Design review of a minibinder against a small ubiquitin-related modifier

The target was the small ubiquitin-related modifier (SUMO) from Chlamydomonadales: MADVKAEAKAEVINITIKTSDGEVAFKIKKSTKMSKVFAAYAQKKGVPEGHYRFVLDGARIGNDVTAAEIGLEDGDSIDAYVEQLGG

The starting design was a 91-residue minibinder: SPSTYVSPEGYEITIYNVRLVELGGKPFLHVILNARRRGRHIADEVYVPLTEAQRRLYAEGRLRPEEVDRPELVARILEILEALERRMRRQ

The two are predicted to dock like this:
Amino acid sequence: MADVKAEAKAEVINITIKTSDGEVAFKIKKSTKMSKVFAAYAQKKGVPEGHYRFVLDGARIGNDVTAAEIGLEDGDSIDAYVEQLGG
Amino acid sequence: SPSTYVSPEGYEITIYNVRLVELGGKPFLHVILNARRRGRHIADEVYVPLTEAQRRLYAEGRLRPEEVDRPELVARILEILEALERRMRRQ
């Protein structure tokens, strides 16, 4: 007998990470730590971890959260930016 | 030490730092904060788009993040937090 919370965290969703030069799709469980997703993205782009800032709805996504904890749903997009000092 | 803003809706916001950054060539106020509601953590960092007046000052090299009106900045942050919380809400 499956717990509703356990089933929700095991749910698989498709998300995209978007930059100025394209999109990369990921299939992840809602229980997946975002640090794992971001590390895979950086590896795919051939850059060090920490190179990008990942943003959802104006807020930076921290590394120590799951997709479920930040409310990611199937079809959502995360923006990736290289941050530069302004001013 | 930084002050904590408590909104009527129960948001608690403590701003630690505000700086100017560019994301994809567009300027933002990058706010490092603790943002919570009813004990639940919401966000550690937000990127607040500049207002039209602030963009004008930025283009002239005259926008100082330390001089940005804090009550107005908090209001903008609350809009972002409310959108995030709607996403995080299960019920």
């Amino acid at each position: 007998m499956a717990d509703v919370k356990a089933e929700a965290k095991a749910e698989v969703i498709n998300i995209t990470i978007k930059t100025s030069d394209g999109e990369v799709a990921f299939k992840i469980k809602k229980s997946t730590k975002m640090s794992k997703v971001f590390a895979a993205y950086a590896q795919k782009k051939g850059v060090p971890e920490g190179h990008y800032r990942f943003v959802l709805d104006g807020a930076r996504i921290g590394n120590d959260v799951t997709a479920a904890e930040i409310g990611l749903e199937d079809g959502d997009s995360i923006d990736a930016y290289v941050e530069q000092l302004g001013g | 030490s930084p002050s904590t803003y408590v909104s009527p809706e129960g948001y608690e916001i403590t701003i630690y730092n505000v700086r100017l950054v560019e994301l994809g060539g567009k300027p933002f106020l990058h706010v490092i904060l603790n943002a919570r509601r009813r004990g639940r953590h919401i966000a550690d960092e937000v990127y607040v788009p500049l207002t039209e007046a602030q963009r004008r000052l930025y283009a002239e090299g005259r926008l100082r993040p330390e001089e940005v009106d804090r009550p107005e900045l908090v209001a903008r942050i609350l809009e972002i937090l409310e959108a995030l919380e709607r996403r995080m809400r299960r019920q």

All structures and binding effects described here were inferred by computation, not observed.

The binder began with strand 2 along the target's C-terminal tail, where L20 and E22 made backbone hydrogen bonds to target G86 and Q84. Strand 4 paired similarly, through E45 and Y47, with target R60 and G58. From helix 2, R87 formed salt bridges with target D57 and D76, and M88 rested on target I70. Edits always refer to the binder, and the reference means the best design so far.

Mutant 1. The E22R, H30K variant was predicted to bind the target far better. On strand 2, R22 kept the backbone bond to target Q84 and added packing against it. On strand 3, H30 had only grazed target E83, whereas K30 packed against it and formed a salt bridge, despite lying near target R53. Binder R19 lost its own bridge to that glutamate, and binder Y58 left target G86. Lysine's reach and charge plausibly suited the acid, but neither edit was tested alone. Both were carried forward.

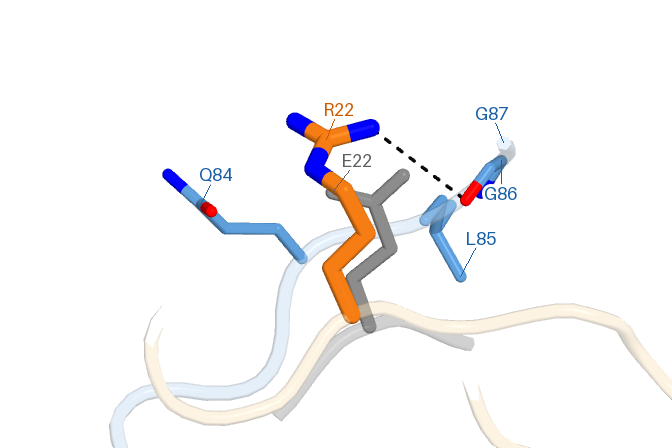
E22R beside target Q84 to G87, with the old side chain gray, the new one orange and the target blue. Only one of the repeated predictions is pictured each time, with dashes for its possible hydrogen bonds; the text follows the consensus of the predictions, so the two can differ.

Mutant 2. Predicted affinity after V6R, H41A, D44V and E45D improved. On strand 4, D45 preserved the backbone bond, packing and salt bridge with target R60, while the shorter acid no longer sat near target E83, perhaps easing repulsion. V44 brushed target A59 and R60, where D44 had made no lasting contact, and binder K30 now lay near target R60. Positions 6 and 41 stayed off the interface. All four edits entered the reference.

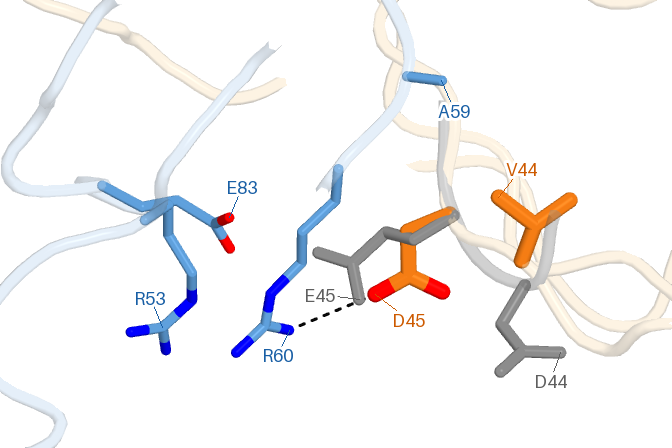
E45D and D44V with target R53, A59, R60 and E83.

Mutant 3. The R19I, R22E variant lost predicted affinity. Position 19 on strand 2 only skimmed target L85 with either side chain. E22 held the backbone bond to target Q84 but gave up arginine's packing, a possible cost even though binder Y58 regained packing on target G86 and a hydrogen bond to G87. The reference stood.

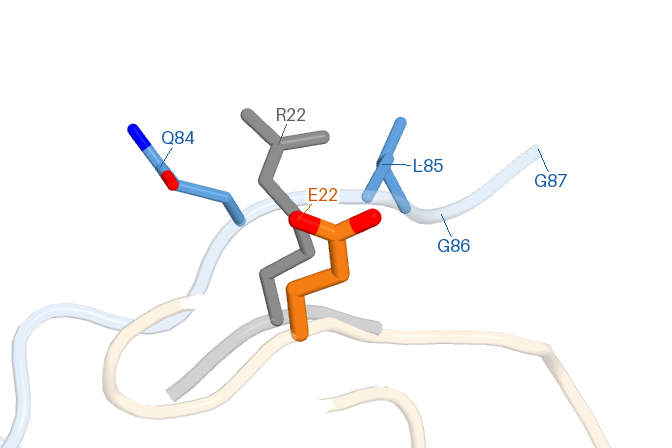
R22E with target Q84 to G87.

Mutant 4. The L20N, L23E, G24R, I80V variant was modelled as a far worse binder than the reference and was dropped. It could not be placed reliably, so its contacts were unknown. In the reference, L20 had packed on target G86 and G87, L23 on target Y81 and E83, and I80 on target G58 and A59, while loop residue G24 lay at the edge. Replacing leucines with polar groups, including an acid beside target E83, may have undermined strand 2.

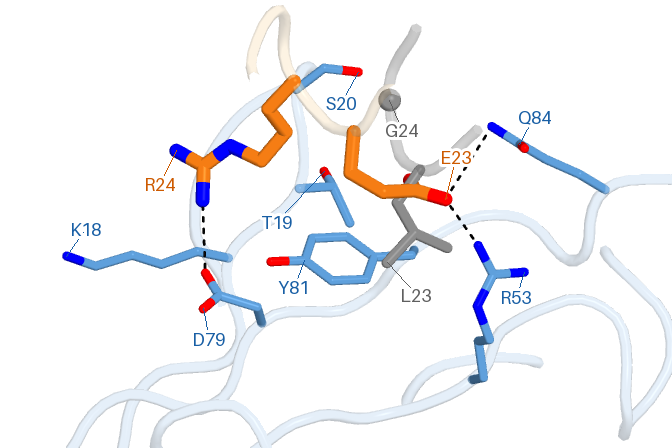
G24R and L23E with target residues including R53, D79, Y81 and Q84.

Mutant 5. The L23M, R87D variant was predicted to bind far worse. No dependable pose emerged, and it was discarded. R87 had bridged target D57 and D76 and hydrogen-bonded to the backbone of G71, so an aspartate there would probably face repulsion. The change to L23, which had lain against target Y81 and E83, may also have contributed.

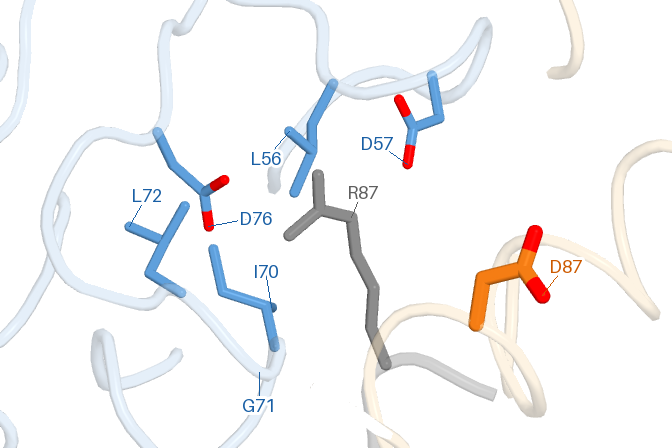
R87D, laid onto the earlier design's pose, with target L56, D57, I70, G71, L72 and D76.

Mutant 6. Computed affinity after R22E, K26Q, I32T and D45E was essentially unchanged. E22 again lost packing on target Q84, E45 matched aspartate's contacts with target R60, and positions 26 and 32 on strand 3 stayed clear. Binder Y58 recovered its hold on target G86 and G87, and binder L84 reached target A59, possibly compensating. R22 thus appeared dispensable in this combination, but the reference was retained.

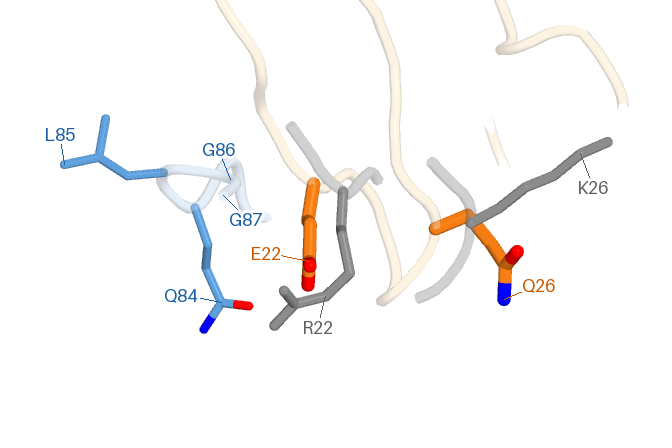
R22E and K26Q with target Q84 to G87.

Mutant 7. The L78A, A83K variant gained predicted affinity. Both edits lay on helix 2, and position 78 had no regular target contact before or after. K83 packed on target D57, which alanine had not reached, and binder Y47 added packing on target E83. A long, positive side chain plausibly suited the acidic loop, although no salt bridge appeared and L78A could have acted indirectly. This became the reference.

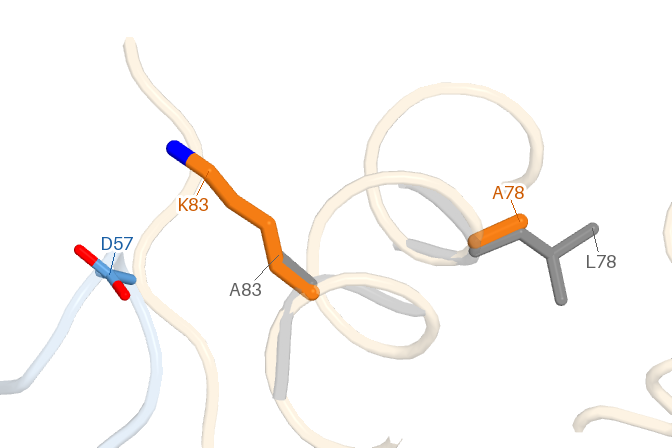
A83K and L78A with target D57.

Mutant 8. The L20A, L23F, Y58F, I80M variant was computed to be a far worse binder and was not kept. A20 retained its backbone bond but lost packing on target G86 and G87, and M80 touched target G58 but no longer A59. F23 kept leucine's partners, while F58 on helix 1 shifted from target G87 to G86. Glycine and alanine offer little side chain to grip, so losing close cover over them may have been costly.

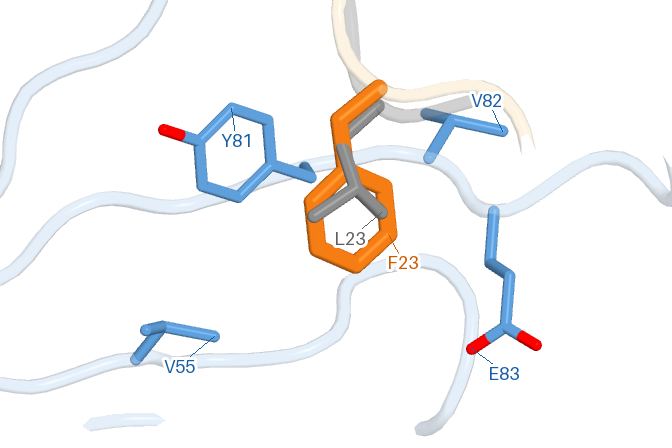
L23F with target V55, Y81, V82 and E83.

Mutant 9. The R22Q, V44R variant was expected to bind far worse. Q22 kept the backbone pairing with target Q84 but lost the packing there, along with a hydrogen bond R22 had by then made to target G86. R44 lost valine's light touch on target A59 and R60, and binder V46 came off A59. Since position 22 had tolerated a change in mutant 6, a positive charge near target R60 was also suspect. Neither edit was adopted.

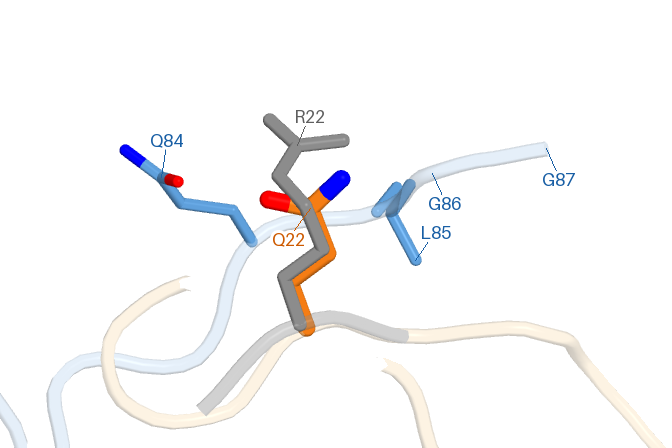
R22Q with target Q84 to G87.

Mutant 10. Predicted affinity after R22Y, L23Y, V46W and I80N fell sharply. The complex had no trustworthy arrangement, and the reference stood. V46 and I80 had both packed on target A59, where bulky tryptophan and polar asparagine may have fitted poorly. The tyrosines also replaced side chains that had rested on target Y81, E83 and Q84, so no single cause could be assigned.

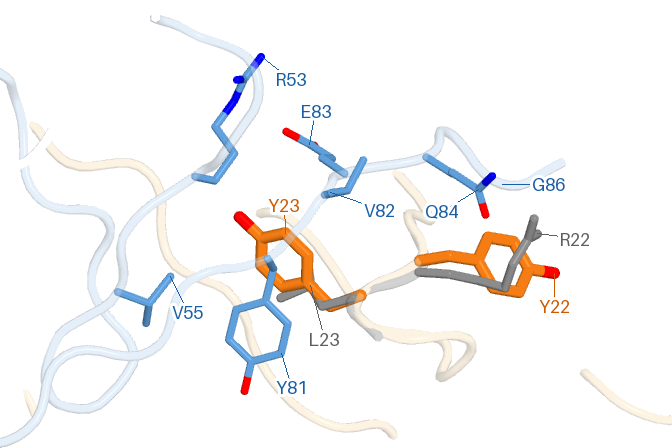
R22Y and L23Y with target residues including Y81, E83, Q84 and G86.

Mutant 11. The K26E, I32T variant roughly kept its predicted affinity. Neither strand 3 position engaged the target, which probably explained why even a charge reversal was tolerated. Binder Y47 lost packing on target E83, and binder I80 on target A59, without evident cost. The edits were not retained.

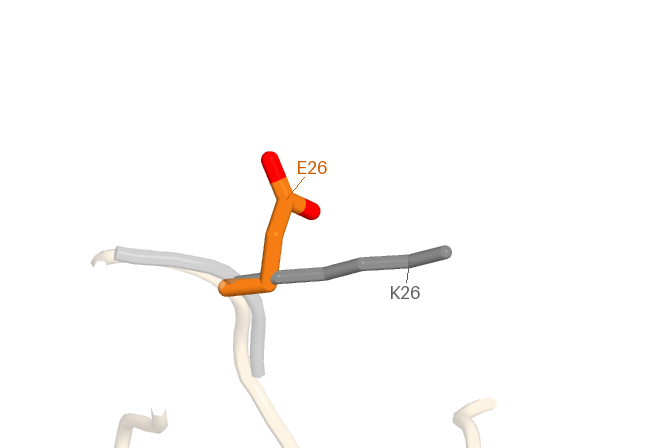
K26E, with no target residue close enough to draw.

Mutant 12. The E9S, V18I variant was modelled as about as good a binder as the reference, which stayed in place. Loop position 9 and strand 2 position 18 made no sustained target contact with either their old or new side chains.

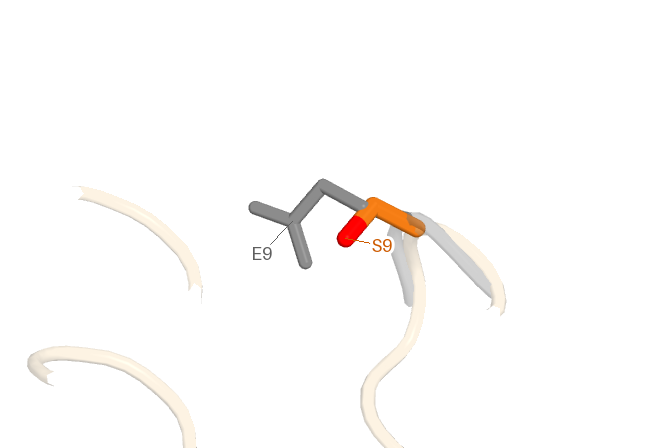
E9S, with no target residue within drawing range.

Mutant 13. The R22E, D45N, I80V, M88R variant was predicted to bind worse. E22 lost packing on target Q84 and the bond to G86, neutral N45 lost the salt bridge to target R60, and R88 gave up methionine's packing on target I70, merely brushing E69. V80 kept isoleucine's partners. Binder V44 replaced V46 on target A59, Y47 lost packing on target E83, and Y58 regained its contacts with the target's tail. The lost charge pair and hydrophobic contact were plausible causes, and the mutant was set aside.

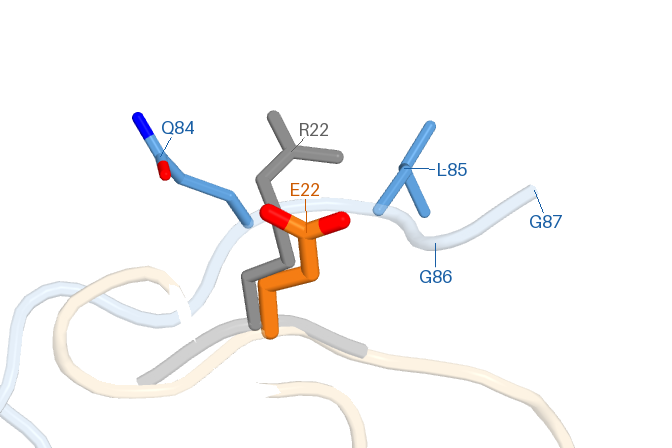
R22E with target Q84 to G87.

Mutant 14. Modelled affinity after E9S and R76N stayed about the same. Position 76 on helix 2, like position 9, was away from the interface before and after. Binder Y47 again shed its packing on target E83 with little consequence. The reference did not change.

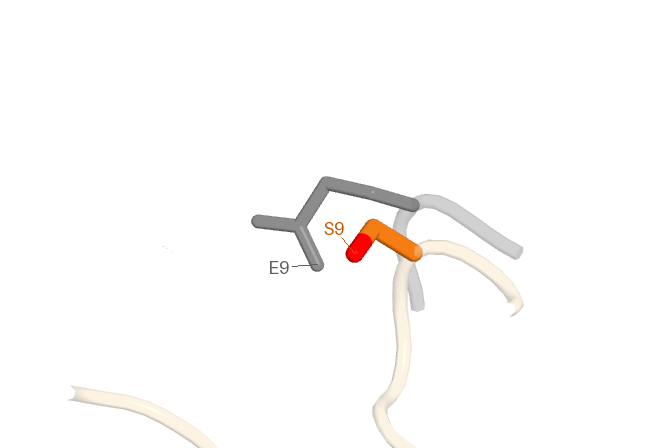
E9S, with no target residue near enough to show.

Mutant 15. The I32T, P49R variant approximately held its computed affinity. Neither strand 3 position 32 nor loop position 49 settled against the target, so the new side chains apparently had little to act on. Neither was carried forward.

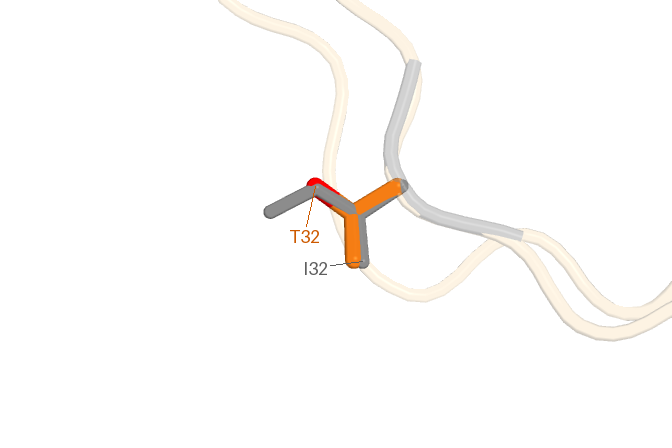
I32T, with no target residue close enough to draw.

Mutant 16. The V21R, L23M, Y58H, M88H variant was predicted to be a far worse binder and was dropped. On strand 2, R21 added a salt bridge to target E83 and packing on L85, while M23 kept leucine's partners. H88 touched target E69 as well as I70, and binder L84 gained target L56. Only H58 clearly weakened a contact, scarcely reaching target G87. These contacts did not explain so large a loss.

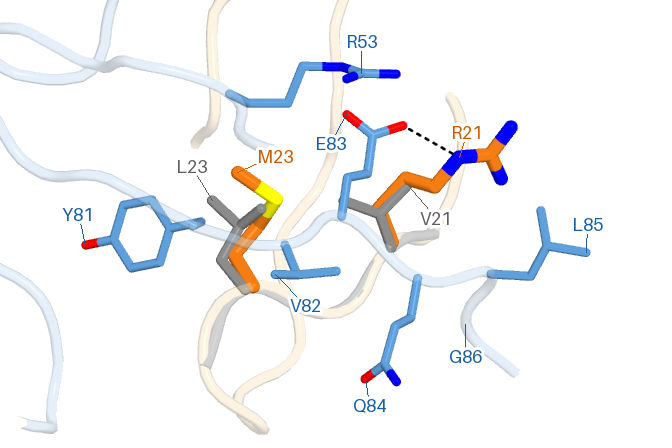
V21R and L23M with target residues including R53, Y81, E83 and L85.

Mutant 17. The D45L, V46W, Y47M, I80H variant was expected to bind far worse. Its position on the target was unresolved, and it was not kept. The edits removed the acid that had paired with target R60, the tyrosine that had packed on target V55 and hydrogen-bonded to E83, and both aliphatic side chains over target A59. Strand 4 probably could not absorb so much change.

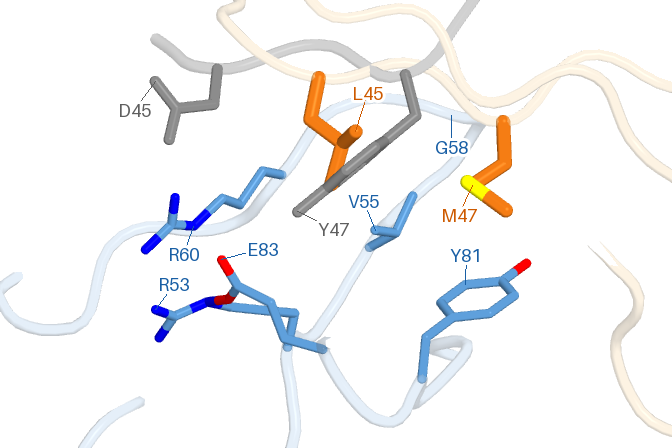
Y47M and D45L with target residues including V55, G58, R60 and E83.

The best design was mutant 7, predicted to bind far better than the start through a confidently modelled interface. It carried V6R, E22R, H30K, H41A, D44V, E45D, L78A and A83K: SPSTYRSPEGYEITIYNVRLVRLGGKPFLKVILNARRRGRAIAVDVYVPLTEAQRRLYAEGRLRPEEVDRPELVARIAEILEKLERRMRRQ

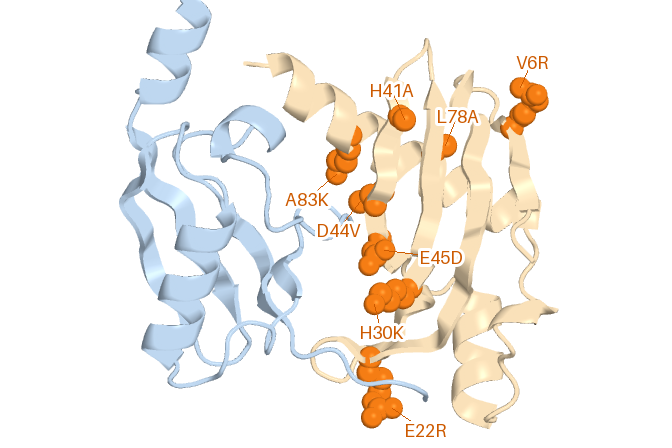
The final complex, with the target pale blue, the binder pale orange and side chains that differ from the start as orange spheres.

The predictions favored backbone pairing from binder strands 2 and 4 to the target's tail and its G58 to R60 loop, supported by complementary charges. That meant binder K30 facing target E83, K83 and R87 facing the target's acidic patch at D57 and D76, and an acid at binder position 45 facing target R60. Binder R22 was generally preferred beside target Q84, though one combination did as well without it.

They also favored keeping the binder's aliphatic packing: L20 on target G86 and G87, V21 on E83, L23 on Y81, V46 and I80 around A59, and M88 on I70. Tyrosines were retained at binder positions 47 and 58, against target V55 and G87 respectively. Every mutant that changed binder L23 or I80 fared worse, even with conservative replacements, although each carried other edits too. With the same caveat, the predictions argued against tryptophan at binder position 46, arginine at 44 and an acid at 87, while edits confined to positions away from the interface made little difference.